# Designing an antibody Fv against Gar1

The target was the H/ACA RNA-protein complex protein Gar1 from Methanosarcinales: MKTLGTVLHTSSHKNLIVRGDENKKTLLPRMNNVVFNRKMKKLGKVNDVFGPVDHPYFSVRLYQNVANEELLNLKHKHVYVK

The starting Fv, numbered sequentially along each chain, was: VH: EVQLVQSGAEVKKPGASVKVSCKASGYTFTSYVMHWVRQAPGQGLEWIGGIDPGKGKTIYRRKFQGRVTMTADTSTSTVYMELSSLRSEDTAVYYCARRLYTAFDYWGQGTLVTVSS VL: DVQVTQSPSSLSASVGDRVTITCRSSQSRNPELLRFMISWYLHKPGKAPQLLIYEGSTRASGVPDRFSGSGSGTDFTLTISSLQPEDFATYYCMQAYKNPYTFGQGTKVEIK

In silico complex, binder last:
Amino acid sequence: MKTLGTVLHTSSHKNLIVRGDENKKTLLPRMNNVVFNRKMKKLGKVNDVFGPVDHPYFSVRLYQNVANEELLNLKHKHVYVK
Amino acid sequence: EVQLVQSGAEVKKPGASVKVSCKASGYTFTSYVMHWVRQAPGQGLEWIGGIDPGKGKTIYRRKFQGRVTMTADTSTSTVYMELSSLRSEDTAVYYCARRLYTAFDYWGQGTLVTVSS
Amino acid sequence: DVQVTQSPSSLSASVGDRVTITCRSSQSRNPELLRFMISWYLHKPGKAPQLLIYEGSTRASGVPDRFSGSGSGTDFTLTISSLQPEDFATYYCMQAYKNPYTFGQGTKVEIK
Repeated sequence: MKTLGTVLHTSSHKNLIVRGDENKKTLLPRMNNVVFNRKMKKLGKVNDVFGPVDHPYFSVRLYQNVANEELLNLKHKHVYVK
Repeated sequence: EVQLVQSGAEVKKPGASVKVSCKASGYTFTSYVMHWVRQAPGQGLEWIGGIDPGKGKTIYRRKFQGRVTMTADTSTSTVYMELSSLRSEDTAVYYCARRLYTAFDYWGQGTLVTVSS
Repeated sequence: DVQVTQSPSSLSASVGDRVTITCRSSQSRNPELLRFMISWYLHKPGKAPQLLIYEGSTRASGVPDRFSGSGSGTDFTLTISSLQPEDFATYYCMQAYKNPYTFGQGTKVEIK
């Protein structure tokens, strides 16, 4: 498991905005990579990659089975990819 | 404390080149990308490009591609920006700036480059 | 290229005034993401620019809390709740959504 980044924002449409945590390390997760919480639960998939090439940000589309309470608890937490 | 100290003012003729230095201290030099931004007289800020000083990888604004070269010397914690084929519209104050996330958190003091006939 | 346009280009204000500067992005795709790509700077003649706000609303270290950033979609705002003598300067927004990174044209805040 590798850290994808830190959750900056959660949206009512079950998207996460994730800041890559490494200032210059290139994390190149593919579109549709599965994203996990710390307990290795599948949360959703990478939907978009944006921002600076050397410090990417990610949009993650969450699965419908992620509860709204769980979504709100993700803010400021790390999320992971394989 | 983070400091970025730039080389002194330069006066150049059209067609010449200029090389501006930016010496970094107070942080791990290779952990942050360094960018360059300029301001021509009476104008706003204009991004030029950046360099990853650990890998030497560069990204340039298309407008400057082919005229700008950025290099880094990790032994002196110094980045360089060289701009060639100078024109009068290249007269500006040139800043180095450290990138933090999507922003520039620390800036050098600026280097005035004057291009005149 | 993504452009950001500031409004107003200049303003006159007194110490203690509330000042609002706006920044509009030409990028219309992914509007919920764009605000994280917006930063604000203060620039005085003869000095280096100073980061005020990054990721739309986060104050940089050492920046007084009279400075705040807000906005969503394509429209972003820098607010100075009570202008101080040291705040007379030119302010810039910047977007870093994609290359090239672009600054607004600047807003000069002058003493009335």

All structures and binding outcomes here came from prediction, not measurement.

## The light-chain loops

Step 1 combined light-chain p.Phe36Tyr and p.Ala96Leu. Phe36 had rested against target Leu8, His9 and Ile17, while Ala96 had grazed target Gly51 and Pro52. With both introduced, predicted binding improved, and the pair was kept. Tyr36 added a hydrogen bond to target His9 and contact with target Tyr57, while Leu96 packed against Pro52. Either mutation could have tightened the fit.

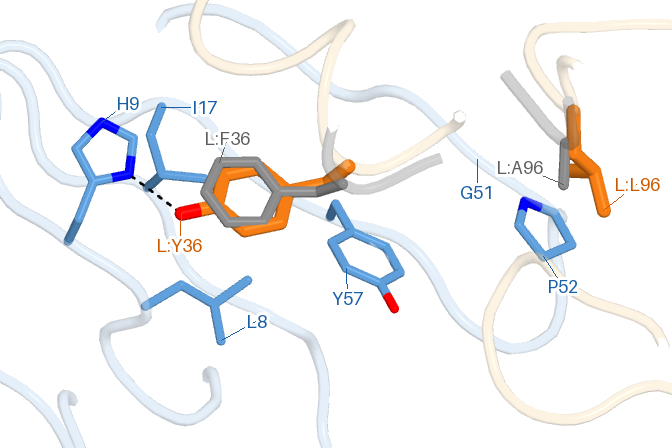
Light-chain p.Phe36Tyr and p.Ala96Leu (old side chains gray, new orange) beside target His9, Pro52 and Tyr57 (blue). Throughout, dashed lines are the polar contacts of just the one model drawn; a bond that most other predictions lack is treated as absent in the text.

Step 2, light-chain p.Arg29His, replaced an arginine that now formed a salt bridge with target Asp48. Modelled engagement fell below the running best, so Arg29 stayed. His29 lay against target Phe50, but light-chain Leu34 and Met37 lost that ring. The shorter, mostly neutral histidine probably made up for neither the bridge nor the packing.

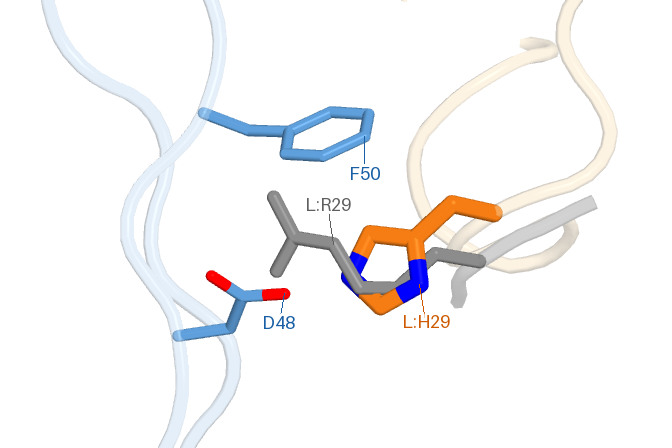
Light-chain p.Arg29His beside target Asp48 and Phe50.

## Around target Asp54 and Arg19

Step 3 paired heavy-chain p.Asp52Tyr with light-chain p.Pro31Leu. In the running best, Asp52 had formed a salt bridge with target Lys25, while Pro31 had no stable contact. The complex showed improved predicted binding, and both mutations were carried forward. Tyr52 packed against and hydrogen-bonded to target Asp54. Leu31 still lacked a partner, but neighbouring light-chain Glu32 gained contacts with target Asn15 and Ser59, so removing proline may have let the loop resettle.

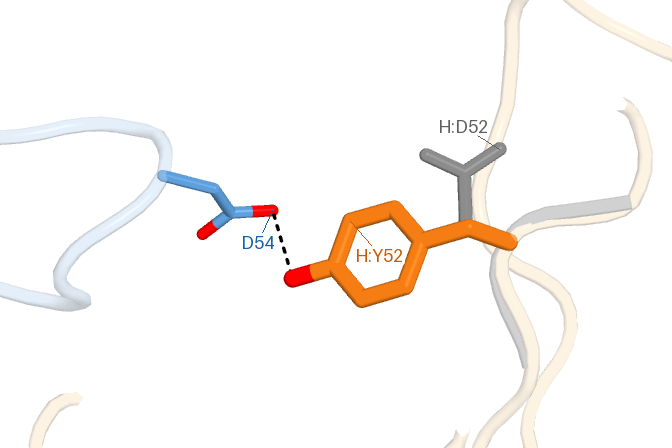
Heavy-chain p.Asp52Tyr beside target Asp54, with the old binder laid onto the new pose.

Step 4 made heavy-chain p.Tyr101Trp and light-chain p.Glu32Gln. Tyr101 had touched target His55 and hydrogen-bonded to target Arg19; Glu32 had contacted target Asn15, Ile17 and Ser59. The variant's predicted affinity was far lower, and it was dropped. No reliable pose emerged, so contacts could not explain the loss.

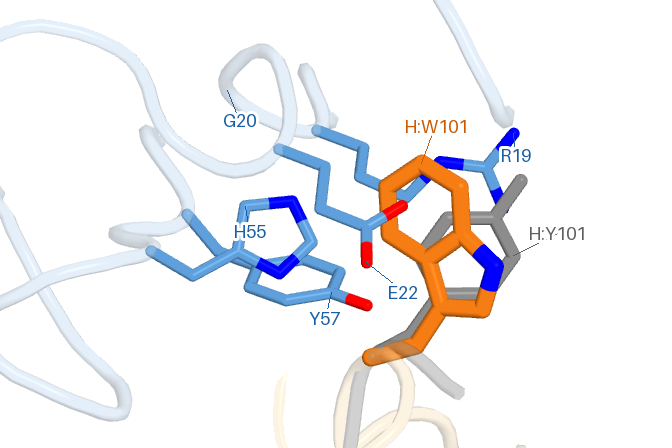
Heavy-chain p.Tyr101Trp beside target Arg19 and His55.

Step 5, heavy-chain p.Tyr101Thr, changed only that partner of target Arg19 and His55. With threonine introduced, predicted binding weakened sharply, and Tyr101 stayed. Again the complex could not be placed reliably. Threonine was plausibly too short to stand in for the ring and its hydroxyl.

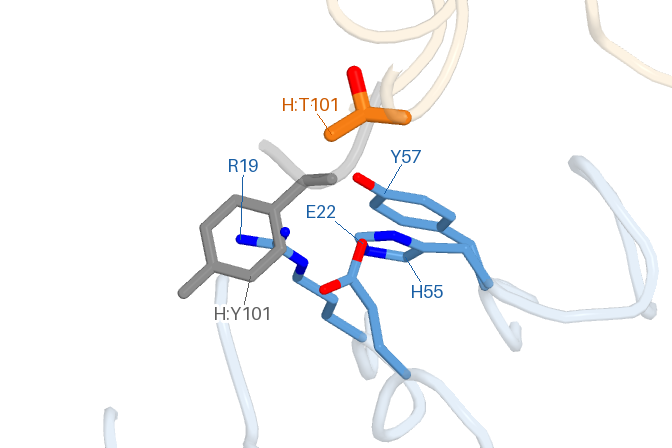
Heavy-chain p.Tyr101Thr beside target Arg19 and His55.

## Around target Phe50

Step 6, light-chain p.Leu34Ile, altered a residue lying against target Phe50. Computed engagement was greatly reduced, and Leu34 stayed. Ile34 only brushed the ring, and light-chain Glu32 lost target Ile17. Branching nearer the backbone may have distorted the loop.

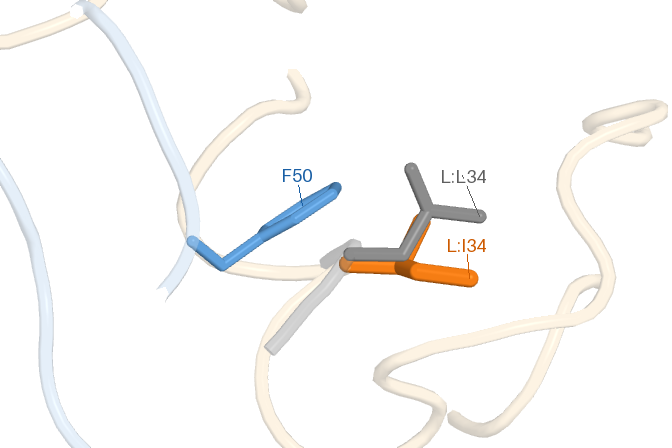
Light-chain p.Leu34Ile beside target Phe50.

Step 7 combined light-chain p.Leu33Ser and p.Tyr97Val. Leu33 had nestled among target Ile17, Asp48, Val49, Phe50, Tyr57, Phe58 and Ser59; Tyr97 had covered target Phe50 and Gly51. The complex showed severely impaired predicted binding, and neither was kept. Ser33 retained only Phe50, and Val97 hardly reached Gly51. Vacating the largely hydrophobic patch under Leu33 was a likely cost.

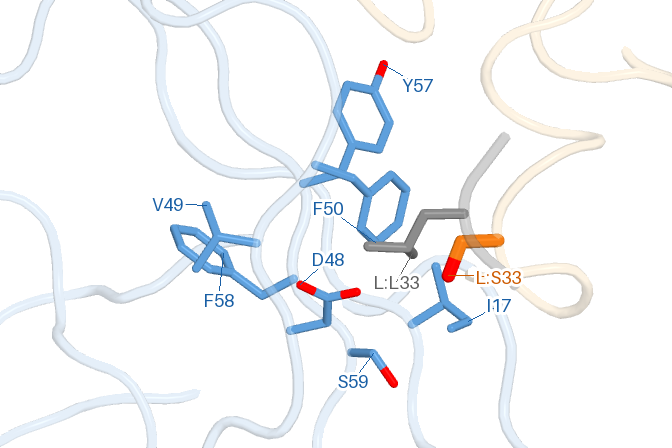
Light-chain p.Leu33Ser beside target Ile17, Phe50 and Tyr57.

Step 8, light-chain p.Tyr97Ser, replaced only the tyrosine over target Phe50 and Gly51. The variant had higher predicted affinity and became the running best. Ser97 still touched Phe50, which gained light-chain Lys98 as a partner but lost light-chain Leu34. A smaller side chain perhaps let CDR-L3 settle more comfortably.

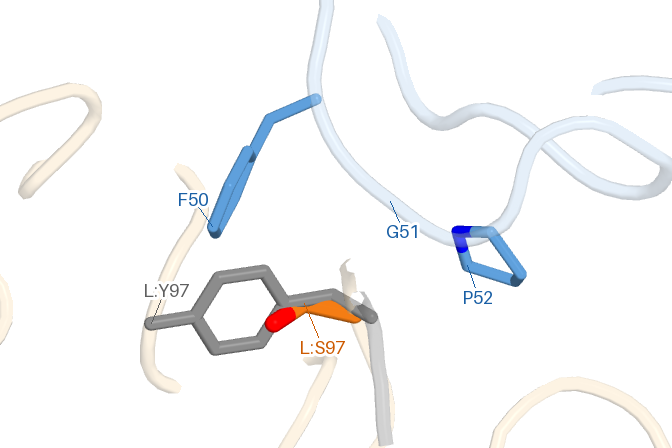
Light-chain p.Tyr97Ser beside target Phe50, Gly51 and Pro52.

## The target's strands and adjoining loop

Step 9 joined heavy-chain p.Arg99Glu with light-chain p.Tyr36Phe. Arg99 had formed a salt bridge with target Asp54, and Tyr36 a hydrogen bond with target His9. With both introduced, predicted binding weakened greatly, and they were discarded. Both bonds vanished, although Glu99 touched target Pro52 and Phe36 kept its packing. Placing a negative charge near Asp54 was a plausible cause.

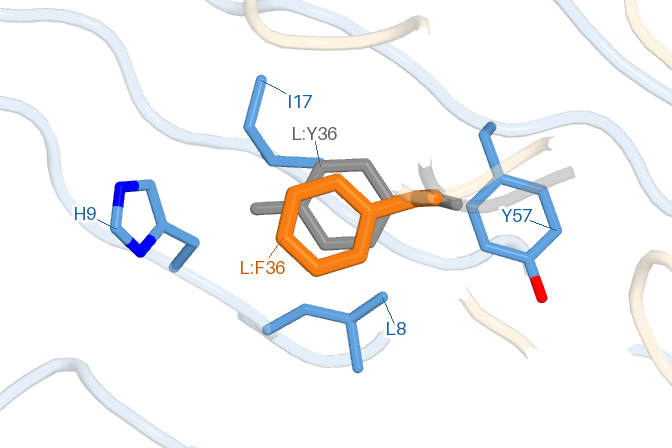
Light-chain p.Tyr36Phe beside target Leu8, His9, Ile17 and Tyr57.

Step 10, light-chain p.Met37Phe, replaced a methionine fitted against target Phe50, Gly51 and Tyr57. Modelled engagement fell far below the running best, and Met37 stayed. There was no dependable pose to inspect, but a rigid ring may not have fitted where a flexible chain had.

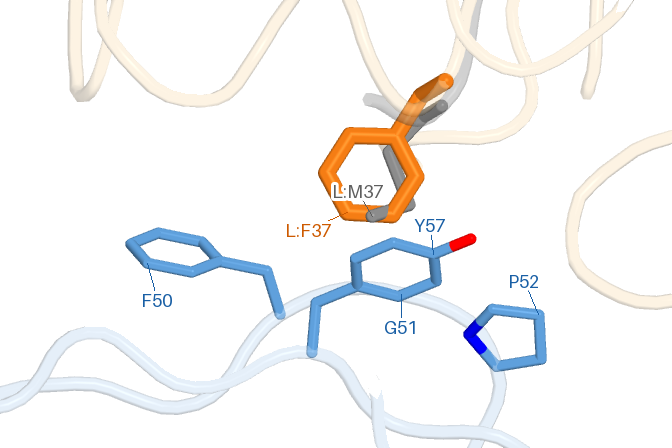
Light-chain p.Met37Phe beside target Phe50, Gly51 and Tyr57.

Step 11 made light-chain p.Leu33Ile and p.Leu96Val, at the leucines touching the target's hydrophobic patch and its Pro52, respectively. The complex showed much poorer predicted binding, and both leucines stayed. Val96 still met Pro52, but Ile33 lost target Asp48, Val49 and Phe58. The patch seemed to need leucine's shape, although position 33 was never changed alone.

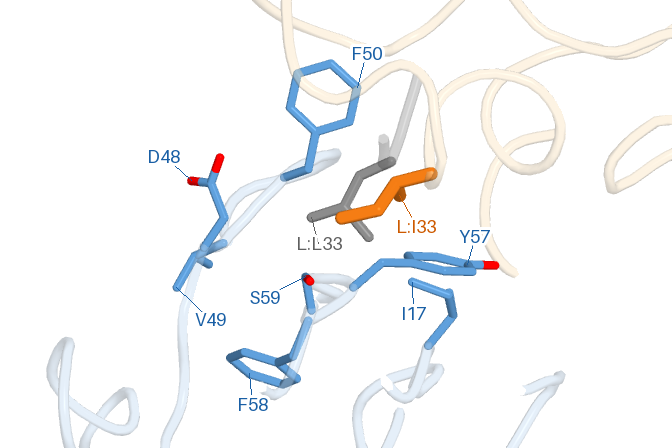
Light-chain p.Leu33Ile beside target Asp48, Val49 and Phe58.

## The rim of the interface

Step 12 combined light-chain p.Asn30Tyr and p.Lys98Asp. Asn30 had hydrogen-bonded to target Asp48, and both old residues had touched target Phe50. The variant's expected affinity was far lower, and it was set aside. Tyr30 kept the packing without the hydrogen bond, while Asp98 made no lasting contact. Either loss could have mattered.

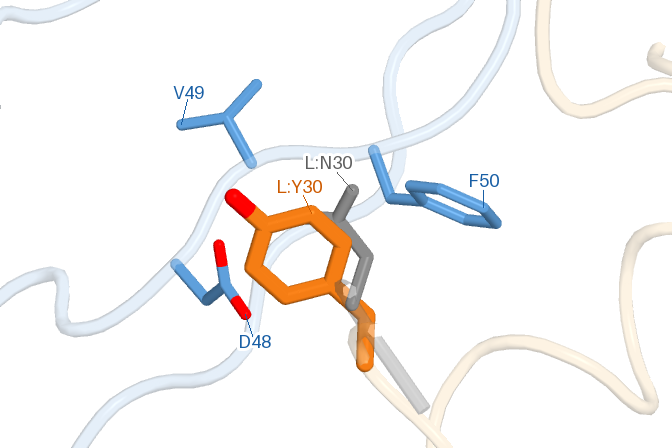
Light-chain p.Asn30Tyr beside target Asp48, Val49 and Phe50.

Step 13 paired light-chain p.Arg35Ser and p.Ser97Lys. Arg35 had skimmed target His9, and Ser97 had touched target Phe50. With both introduced, predicted binding weakened sharply, and neither was kept. Ser35 had no steady partner; Lys97 met Phe50, but light-chain Gln27 and Asn30 lost it. The long lysine may have crowded that ring, though losing Arg35 could also have contributed.

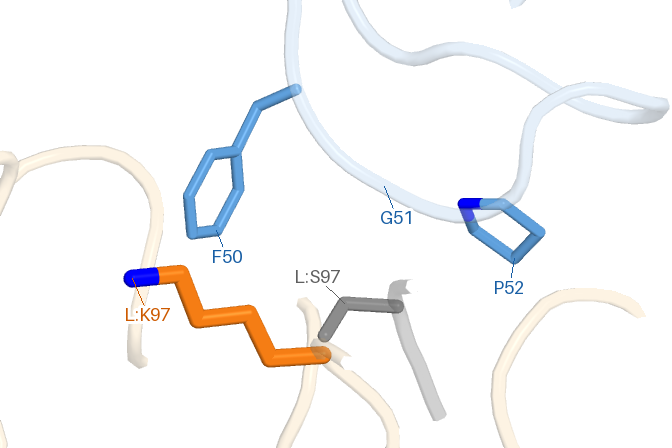
Light-chain p.Ser97Lys beside target Phe50, Gly51 and Pro52.

Step 14, heavy-chain p.Tyr52Phe with light-chain p.Tyr36Phe, replaced tyrosines hydrogen-bonded to target Asp54 and His9, respectively. Computed engagement was comparable to the running best, which stood. Phe52 lost steady contact, while Phe36 still lay against target Leu8, Ile17 and Tyr57. Neither hydroxyl appeared essential, pointing indirectly to heavy-chain p.Arg99Glu as the main cost in step 9.

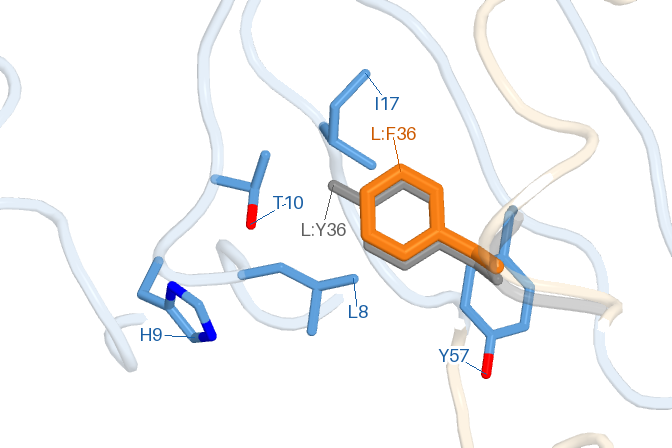
Light-chain p.Tyr36Phe beside target Leu8, His9 and Ile17.

Step 15, heavy-chain p.Tyr52Asp, returned the partner of target Asp54 to its starting identity. The complex showed essentially unchanged predicted binding, and Tyr52 stayed. Asp52 made no stable contact, so this position seemed to contribute little. The gain in step 3 may therefore have owed more to light-chain p.Pro31Leu.

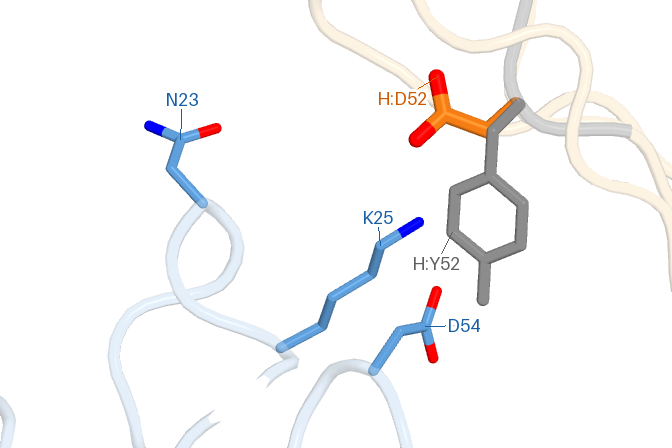
Heavy-chain p.Tyr52Asp beside target Asn23, Lys25 and Asp54.

Step 16 made light-chain p.Asn30Trp and p.Arg35Asn. Asn30 had contacted target Asp48 and Phe50, and Arg35 had grazed target His9. The variant's predicted affinity was lower, and it was dropped. Trp30 kept its hydrogen bond to Asp48 and added one to the backbone of target Val49. Asn35 had no steady contact, and light-chain Tyr36 lost its seemingly dispensable bond to His9. These contacts did not clearly explain the decline.

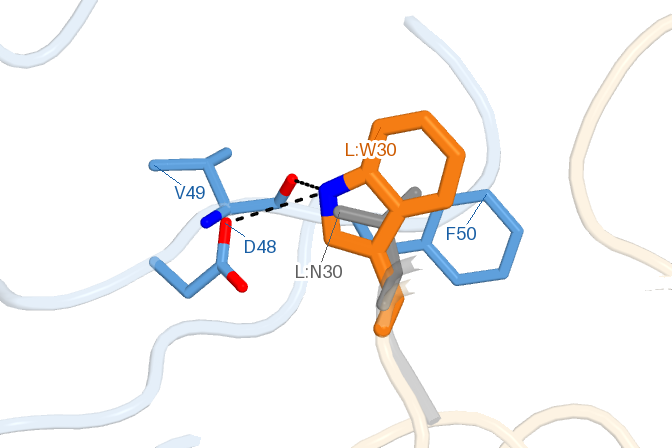
Light-chain p.Asn30Trp beside target Asp48, Val49 and Phe50.

## The whole interface

The best design carried heavy-chain p.Asp52Tyr and light-chain p.Pro31Leu, p.Phe36Tyr, p.Ala96Leu and p.Tyr97Ser. It was predicted to bind far better than the start, with a confidently modelled interface.

Its sequence was: VH: EVQLVQSGAEVKKPGASVKVSCKASGYTFTSYVMHWVRQAPGQGLEWIGGIYPGKGKTIYRRKFQGRVTMTADTSTSTVYMELSSLRSEDTAVYYCARRLYTAFDYWGQGTLVTVSS VL: DVQVTQSPSSLSASVGDRVTITCRSSQSRNLELLRYMISWYLHKPGKAPQLLIYEGSTRASGVPDRFSGSGSGTDFTLTISSLQPEDFATYYCMQLSKNPYTFGQGTKVEIK

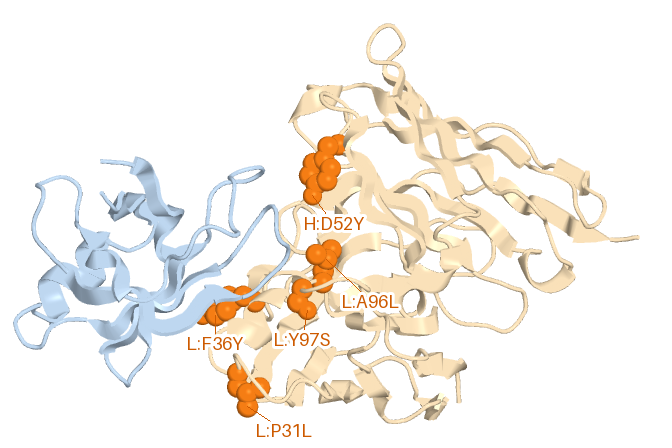
The final complex, with Gar1 pale blue, the Fv pale orange and side chains that differ from the start as orange spheres.

The predictions favored closely fitted hydrophobic side chains over target Ile17, Phe50 and Tyr57: leucine at light-chain 33, methionine at 37 and an aromatic ring at 36, supported by leucine at 34. They also favored a small serine at light-chain 97. Leucines at light-chain 31 and 96 accompanied gains but were never tested alone.

Around this core, the favored designs set heavy-chain Arg99 against target Asp54, heavy-chain Tyr101 against target Arg19, and light-chain Asn30 against target Asp48. Heavy-chain 52 was tolerant.

The predictions disfavored isoleucine at light-chain 34, phenylalanine at light-chain 37 and threonine at heavy-chain 101. Paired mutations argued, less directly, against replacing light-chain Leu33 or Arg35, against bulky rings at light-chain 30, and against acidic residues at heavy-chain 99 or light-chain 98.